# A nanobody against Hsp15, swap by swap

The target was ribosome-associated heat shock protein Hsp15 from Sphingorhabdus.

Target sequence: MRIDKLLFFLRLAKSRSLALSWAEAGHIRLNGRRIEKGSAAVRIGDIITMPLGDAVLTLKLLSVPVRRGPASEAQLFYQRID

Starting nanobody, numbered sequentially: QVKLEESGGGLVQAGGSLRLSCAASGRTFSIDAVGWFRQTPGKERELVAAIDWRSGSPHYADSVKGRFTISRDNAKSTVYLQMNSLKPEDTAVYYCAARDSLTRSAYWGPGTQVTVSS

Modelled complex:
Amino acid sequence: MRIDKLLFFLRLAKSRSLALSWAEAGHIRLNGRRIEKGSAAVRIGDIITMPLGDAVLTLKLLSVPVRRGPASEAQLFYQRID
Amino acid sequence: QVKLEESGGGLVQAGGSLRLSCAASGRTFSIDAVGWFRQTPGKERELVAAIDWRSGSPHYADSVKGRFTISRDNAKSTVYLQMNSLKPEDTAVYYCAARDSLTRSAYWGPGTQVTVSS
Repeated sequence: MRIDKLLFFLRLAKSRSLALSWAEAGHIRLNGRRIEKGSAAVRIGDIITMPLGDAVLTLKLLSVPVRRGPASEAQLFYQRID
Repeated sequence: QVKLEESGGGLVQAGGSLRLSCAASGRTFSIDAVGWFRQTPGKERELVAAIDWRSGSPHYADSVKGRFTISRDNAKSTVYLQMNSLKPEDTAVYYCAARDSLTRSAYWGPGTQVTVSS
């Protein structure tokens, strides 16, 4: 799955375009690597680091969502590790 | 820390029913969501159903909508998955997952096998 779509589905970004802008600005790390494309592929077990307000969120992806569901659903897909 | 234990799996004929249970123990007062995922060999885990712990609002995957019902027992920190009209494609390991609002993290159980024979 594309990282920009993933962040939107997980309700970690309010829109795909916001998630895309974070990736293009180099604000996202995937398994420790800075990424520059919203099309970067993500898989179960990946470690994602991204901005969250004034702080940084690091998470492990536990499953891949197929839709942007409600927050209670979305929160089951990842483990925060920061 | 939250600990989850699934039960109720087994072998059942197509068209039959099973009821899965997920008992949460440990620091359970901060659980705010619970869900069921399933995994078949060679495939990724997929969400089956989830429930918002506070409101009781359920959500289902399209493949199980109308056949499966998720519910909770307020007193026992236990979530159930009633599975009706079972099909061979429902055969999988079923995992319970709970979100702890204090750690902002999901915890998963070890899983229970469900096998639906034709």

All structures and outcomes here were computed, not measured.

## CDR1 and its neighbours at the target helix

The first candidate paired A33S in CDR1 with D52R in CDR2, where both original residues rested against target Ser72. The predicted call was reduced binding, so the starting design remained the reference, the best design so far. No reliable pose emerged, and neither swap could be blamed alone.

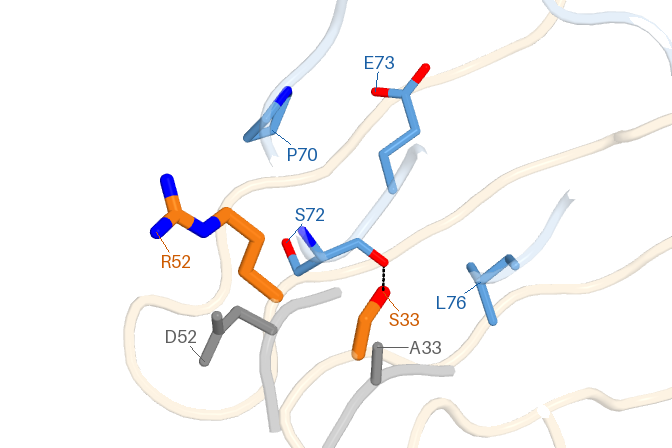
A33S and D52R near target Ser72 and Glu73, with old side chains gray, new ones orange and target residues blue. Only one of the repeated predictions is pictured each time, with dashes for its possible hydrogen bonds; a bond that most other predictions lack is treated as absent in the text.

G35S added a small polar side chain where CDR1's Gly35 grazed target Leu76. The swap was predicted to disfavor binding. The complex could not be modelled with confidence, but a hydroxyl may have been unwelcome so near a leucine.

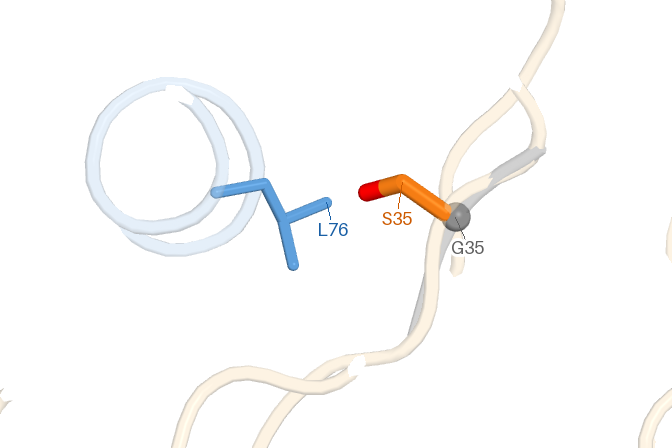
G35S laid onto the reference pose, beside target Leu76.

D32N in CDR1 came with A97Y in CDR3. Binder Asp32 had brushed target Gln75, and Ala97 target Leu76. Incorporating both was expected to reduce affinity. With the pose uncertain, crowding by the tyrosine was only a guess.

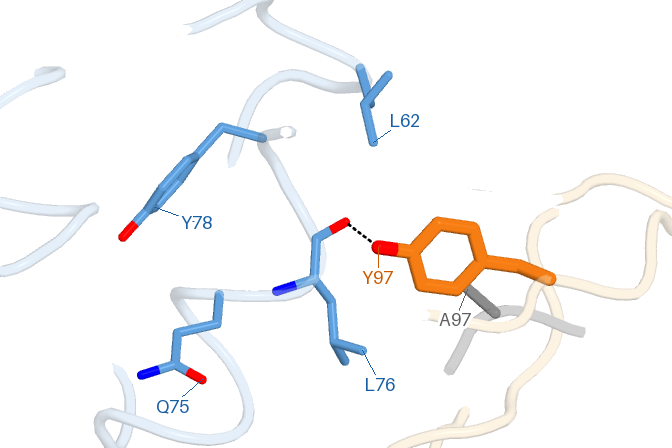
A97Y with target Leu62, Gln75, Leu76 and Tyr78.

D32L alone made that same aspartate, at the edge of target Gln75, hydrophobic. The prediction was weaker binding. There was no dependable pose to inspect, though leucine would have given up any polar interaction with the glutamine or water.

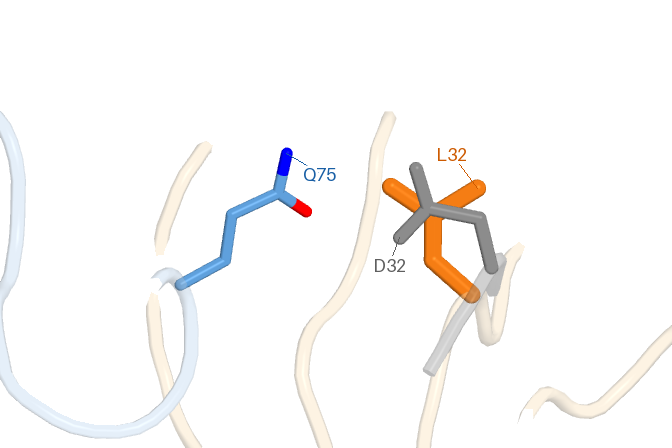
D32L beside target Gln75.

G35Y put an aromatic ring on the binder glycine that skimmed target Leu76. In the model this disfavored binding and left the placement unresolved. Since serine had also lost, the position probably had little room for a side chain.

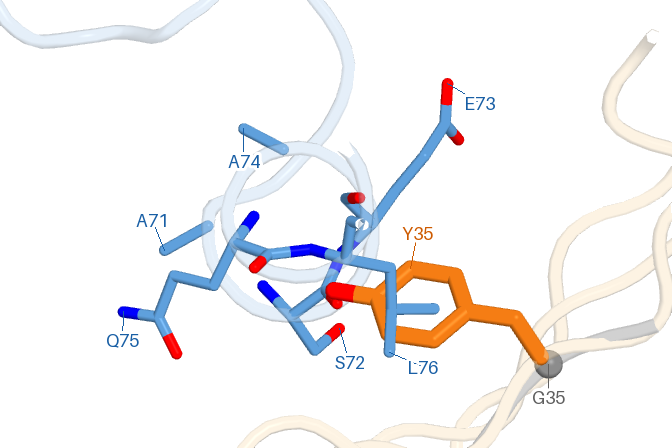
G35Y laid onto the reference pose, with target Ala71 through Leu76.

The next candidate combined A33I, S55G and L102V. Binder Ala33 lay against target Ser72, while Ser55 in CDR2 and Leu102 in CDR3 had no consistent partner. Together the swaps were expected to lower affinity. No trustworthy contacts were available to explain why.

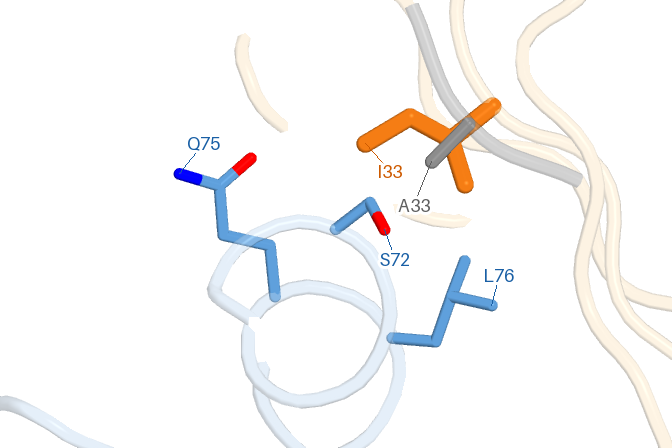
A33I from the triple swap, with target Ser72, Gln75 and Leu76.

A33I was then tried alone, enlarging the side chain facing target Ser72. The computed call was reduced binding, again without a reliable pose. Isoleucine was therefore enough to do harm, perhaps because its branched bulk held CDR1 off the helix.

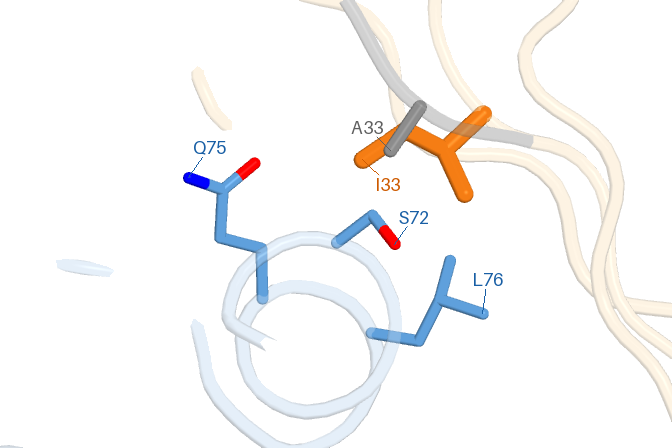
A33I alone, with target Ser72, Gln75 and Leu76.

## CDR3 and CDR2, from target Arg67 to Arg80

R99S and L104's neighbourhood came next: the swaps were R99S and R104L, both in CDR3. Binder Arg99 had lain against target Gln75 and hydrogen-bonded to it, while Arg104 sat near the like charge of target Arg80. The pair was predicted to favor binding strongly and became the reference.

Ser99 hydrogen-bonded to the backbone of target Ser72 and nestled against Gln75 and Leu76. Leu104 leaned on target Arg80, their backbones sharing a hydrogen bond. Binder His59 left target Pro70 to hydrogen-bond with Arg67, and binder Asp32 reached target Ser72. Closer seating and relief of repulsion were both plausible, but neither swap was isolated.

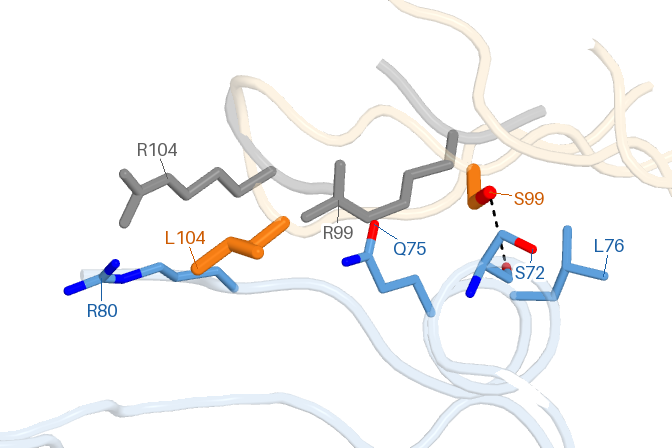
R99S and R104L with target Ser72, Gln75, Leu76 and Arg80.

D52E, H59D and L104T changed three binder residues that now hydrogen-bonded to target Ser72, Arg67 and Arg80, respectively. Incorporating them was expected to reduce affinity. Glu52 kept its bond, and Asp59 formed a salt bridge with target Arg67 but also approached the target's acidic Glu73. Thr104 only grazed the target, without the backbone bond. That loss and the repulsion may have outweighed the salt bridge.

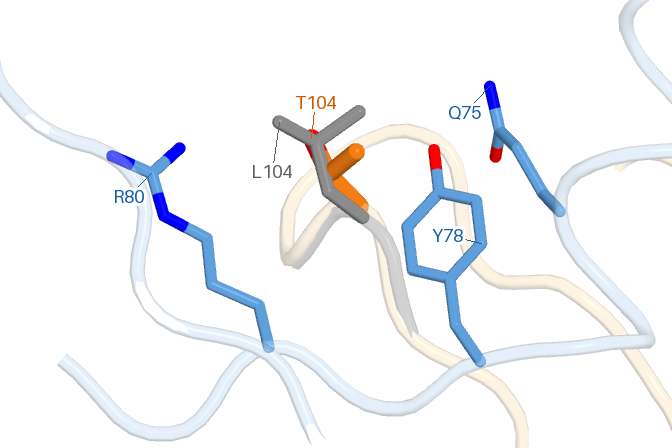
L104T with target Gln75, Tyr78 and Arg80.

S99Y and L104R replaced the serine bonded to target Ser72 and the leucine lying on target Arg80. Predicted binding was about the same, and the reference stayed. Tyr99 rested on target Gln75, and Arg104 again faced a like charge. Binder His59 returned from target Arg67 to Pro70, while binder Ala50 gained target Glu73. New packing may have offset the losses; evidently neither a small residue at 99 nor a neutral one at 104 was essential.

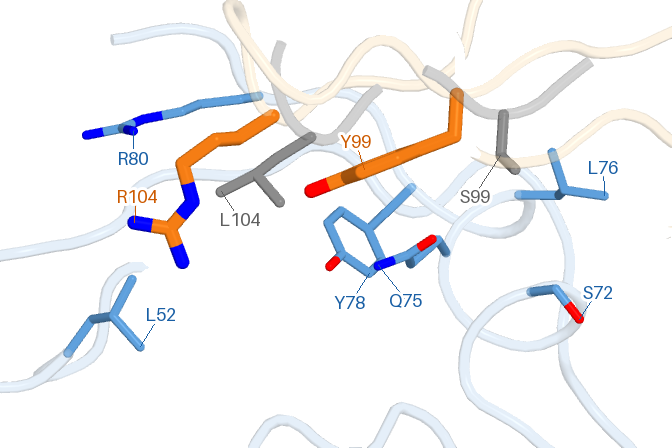
S99Y and L104R with target Ser72, Gln75, Tyr78 and Arg80.

D32K, S99A and S105G came together. Binder Asp32 and Ser99 both met target Ser72, while Ser105 touched target Gln79 and hydrogen-bonded to the Arg80 backbone. The set had a roughly neutral influence on modelled binding and was not kept. Both serine hydrogen bonds vanished, but target Gln75 now touched Ala99 and bonded to binder Lys32 and the backbones of Asp100, Thr103 and Gly105, which probably compensated.

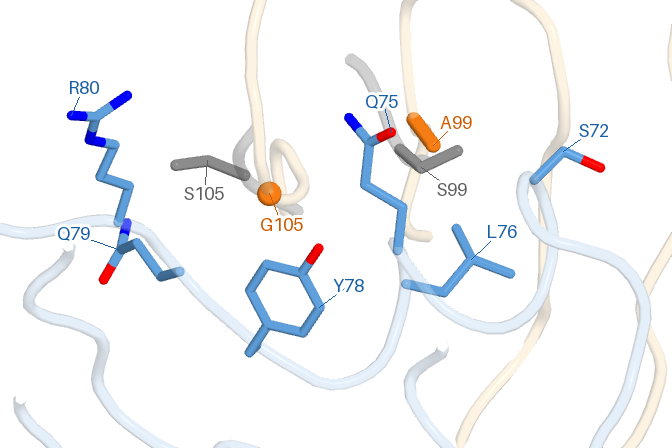
S105G and S99A with target Ser72, Gln75, Gln79 and Arg80.

A97M and S99Q lengthened two CDR3 residues: Ala97, which brushed target Leu76, and Ser99, seated among target Ser72, Gln75 and Leu76. Incorporating them was expected to cut affinity sharply. Met97 pressed on target Leu76, and Gln99 bonded to the backbone of target Tyr78 instead of Ser72. Binder Asp32, His59 and Ser105 all lost packing, suggesting that the longer side chains had unsettled the surrounding loops.

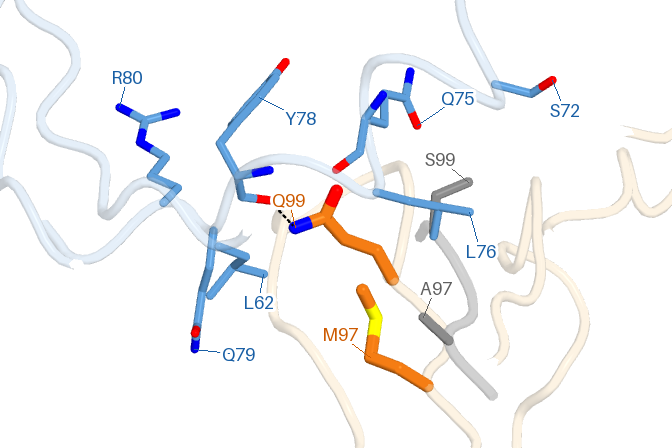
S99Q and A97M with target Ser72, Leu76 and Tyr78.

## Around target Ser72 and Leu76

A33F and D52W brought aromatics to target Ser72, which binder Ala33 touched and Asp52 hydrogen-bonded. The predicted call was much weaker binding. The pose shifted: Phe33 met target Glu73, Leu76 and Phe77, while Trp52 met target Val66 and Arg67 and bonded to Glu73. Salt bridges appeared elsewhere, but framework Phe37 lost target Ser63 and Leu76. The rings seemed to have gained their contacts at the expense of the framework's fit.

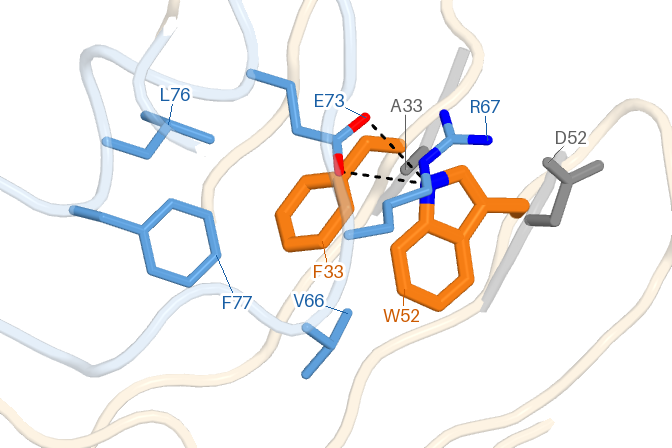
A33F and D52W with target Arg67, Glu73, Leu76 and Phe77, the old binder laid onto the new pose.

A33G removed the binder methyl group lying against target Ser72. The swap was predicted to favor binding and was carried into the reference. Gly33 only skimmed target Ser72 and Leu76, so added contact did not explain the gain. Extra clearance or backbone freedom might have, which fitted the losses of every candidate with a larger residue here.

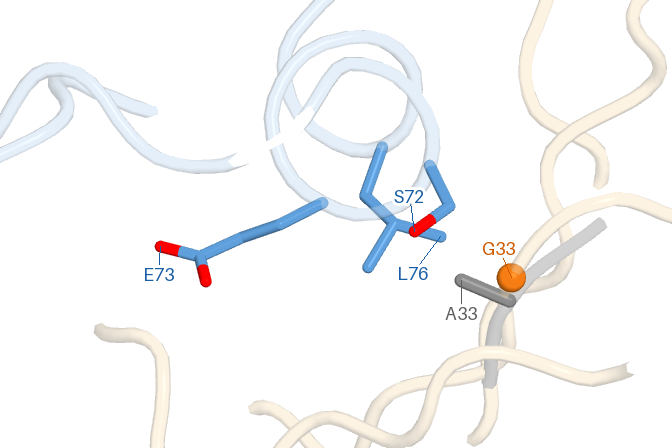
A33G with target Ser72, Glu73 and Leu76.

V34Y in CDR1 joined A98F and D100S in CDR3. Binder Val34 and Ala98 had scarcely reached target Leu76, and Asp100 was equally marginal at target Gln75. Incorporating all three was expected to boost affinity, and this candidate became the reference. The new residues remained peripheral, but binder Ala50 gained target Glu73, Trp108 gained target Ser63, and the Ser101 backbone bonded to target Gln75. The benefit was probably indirect, through loop shape, and could not be assigned to one swap.

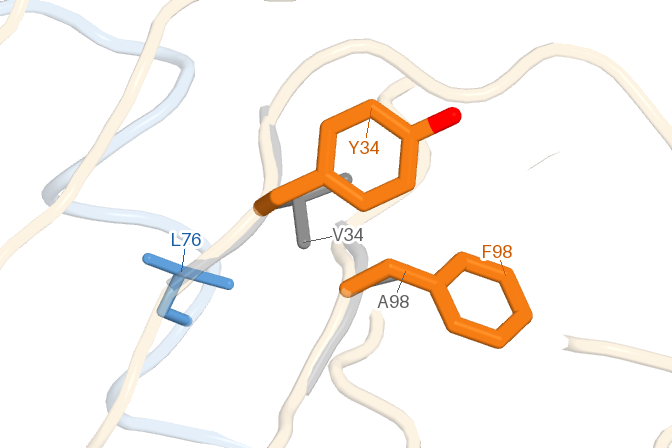
V34Y and A98F with target Leu76.

## CDR3 along the target strand

S105W replaced the binder serine that hydrogen-bonded to the backbone of target Arg80. The prediction was greatly reduced binding, with no credible pose. Losing the hydroxyl seemed an incomplete explanation, since glycine had been tolerated alongside other swaps. More likely, the indole did not fit.

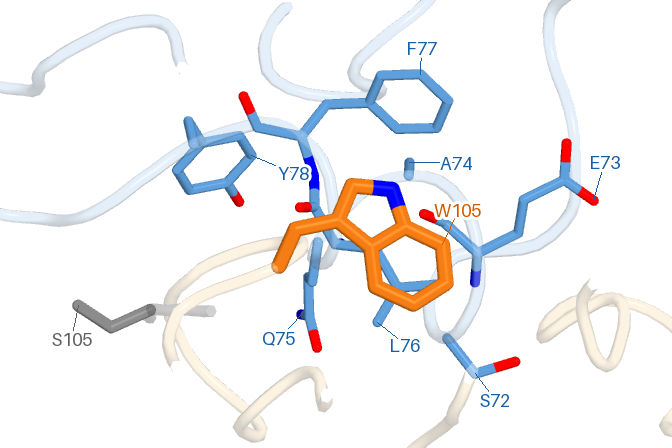
S105W laid onto the reference pose, with target Ser72 through Tyr78.

Another candidate combined S99N, L104A and S105W. The two binder serines bonded to the target backbone at Ser72 and Arg80, while Leu104 by now only brushed target Gln75, Tyr78 and Arg80. The set was predicted to disfavor binding strongly, and no pose could be trusted. Tryptophan alone had sufficed for a large loss, so little could be inferred about its companions.

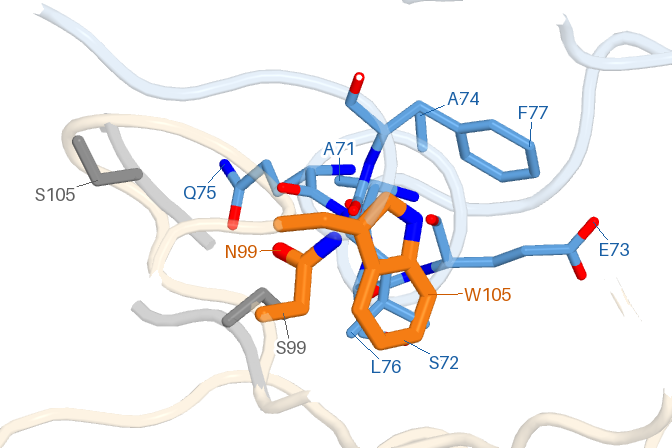
S105W and S99N laid onto the reference pose, with target Ala71 through Phe77.

## The whole interface

The best design carried A33G, V34Y, A98F, R99S, D100S and R104L. Its interface was modelled with confidence, and its predicted binding was far better than the start's.

Final sequence: QVKLEESGGGLVQAGGSLRLSCAASGRTFSIDGYGWFRQTPGKERELVAAIDWRSGSPHYADSVKGRFTISRDNAKSTVYLQMNSLKPEDTAVYYCAFSSSLTLSAYWGPGTQVTVSS

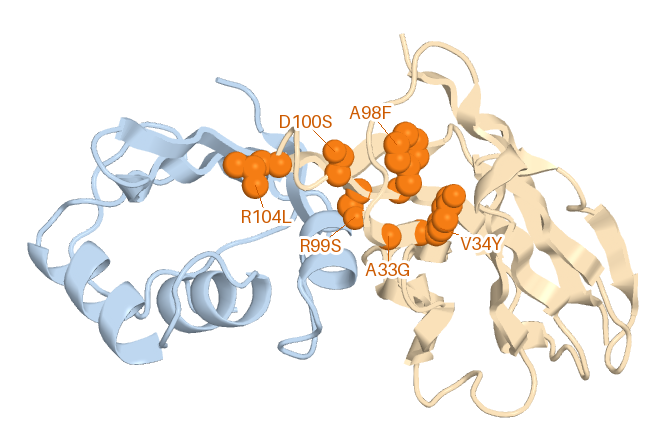
The final complex, with the target pale blue, the binder pale orange and side chains that differ from the start as orange spheres.

The predictions favored a binder that covered the target's hydrophobic Leu62, Leu76 and Phe77 with nonpolar side chains: framework Phe37, Leu47 and Trp108, plus CDR3's Ala106, none of which was varied. Around them lay hydrogen bonds, from binder Asp52 and Ser99 to target Ser72, His59 to target Arg67, and Ser105 to the backbone of target Arg80.

They also favored glycine at binder positions 33 and 35, and Tyr34, Phe98 and Ser100 as a group. Ser99 with Leu104 gave the largest predicted gain, although Tyr99 with Arg104 did about as well. The clearest things to avoid were bulk at 33, 35 or 105 and leucine at 32. Larger residues at 52 and 97 also looked unfavorable, though they were only tried in combination.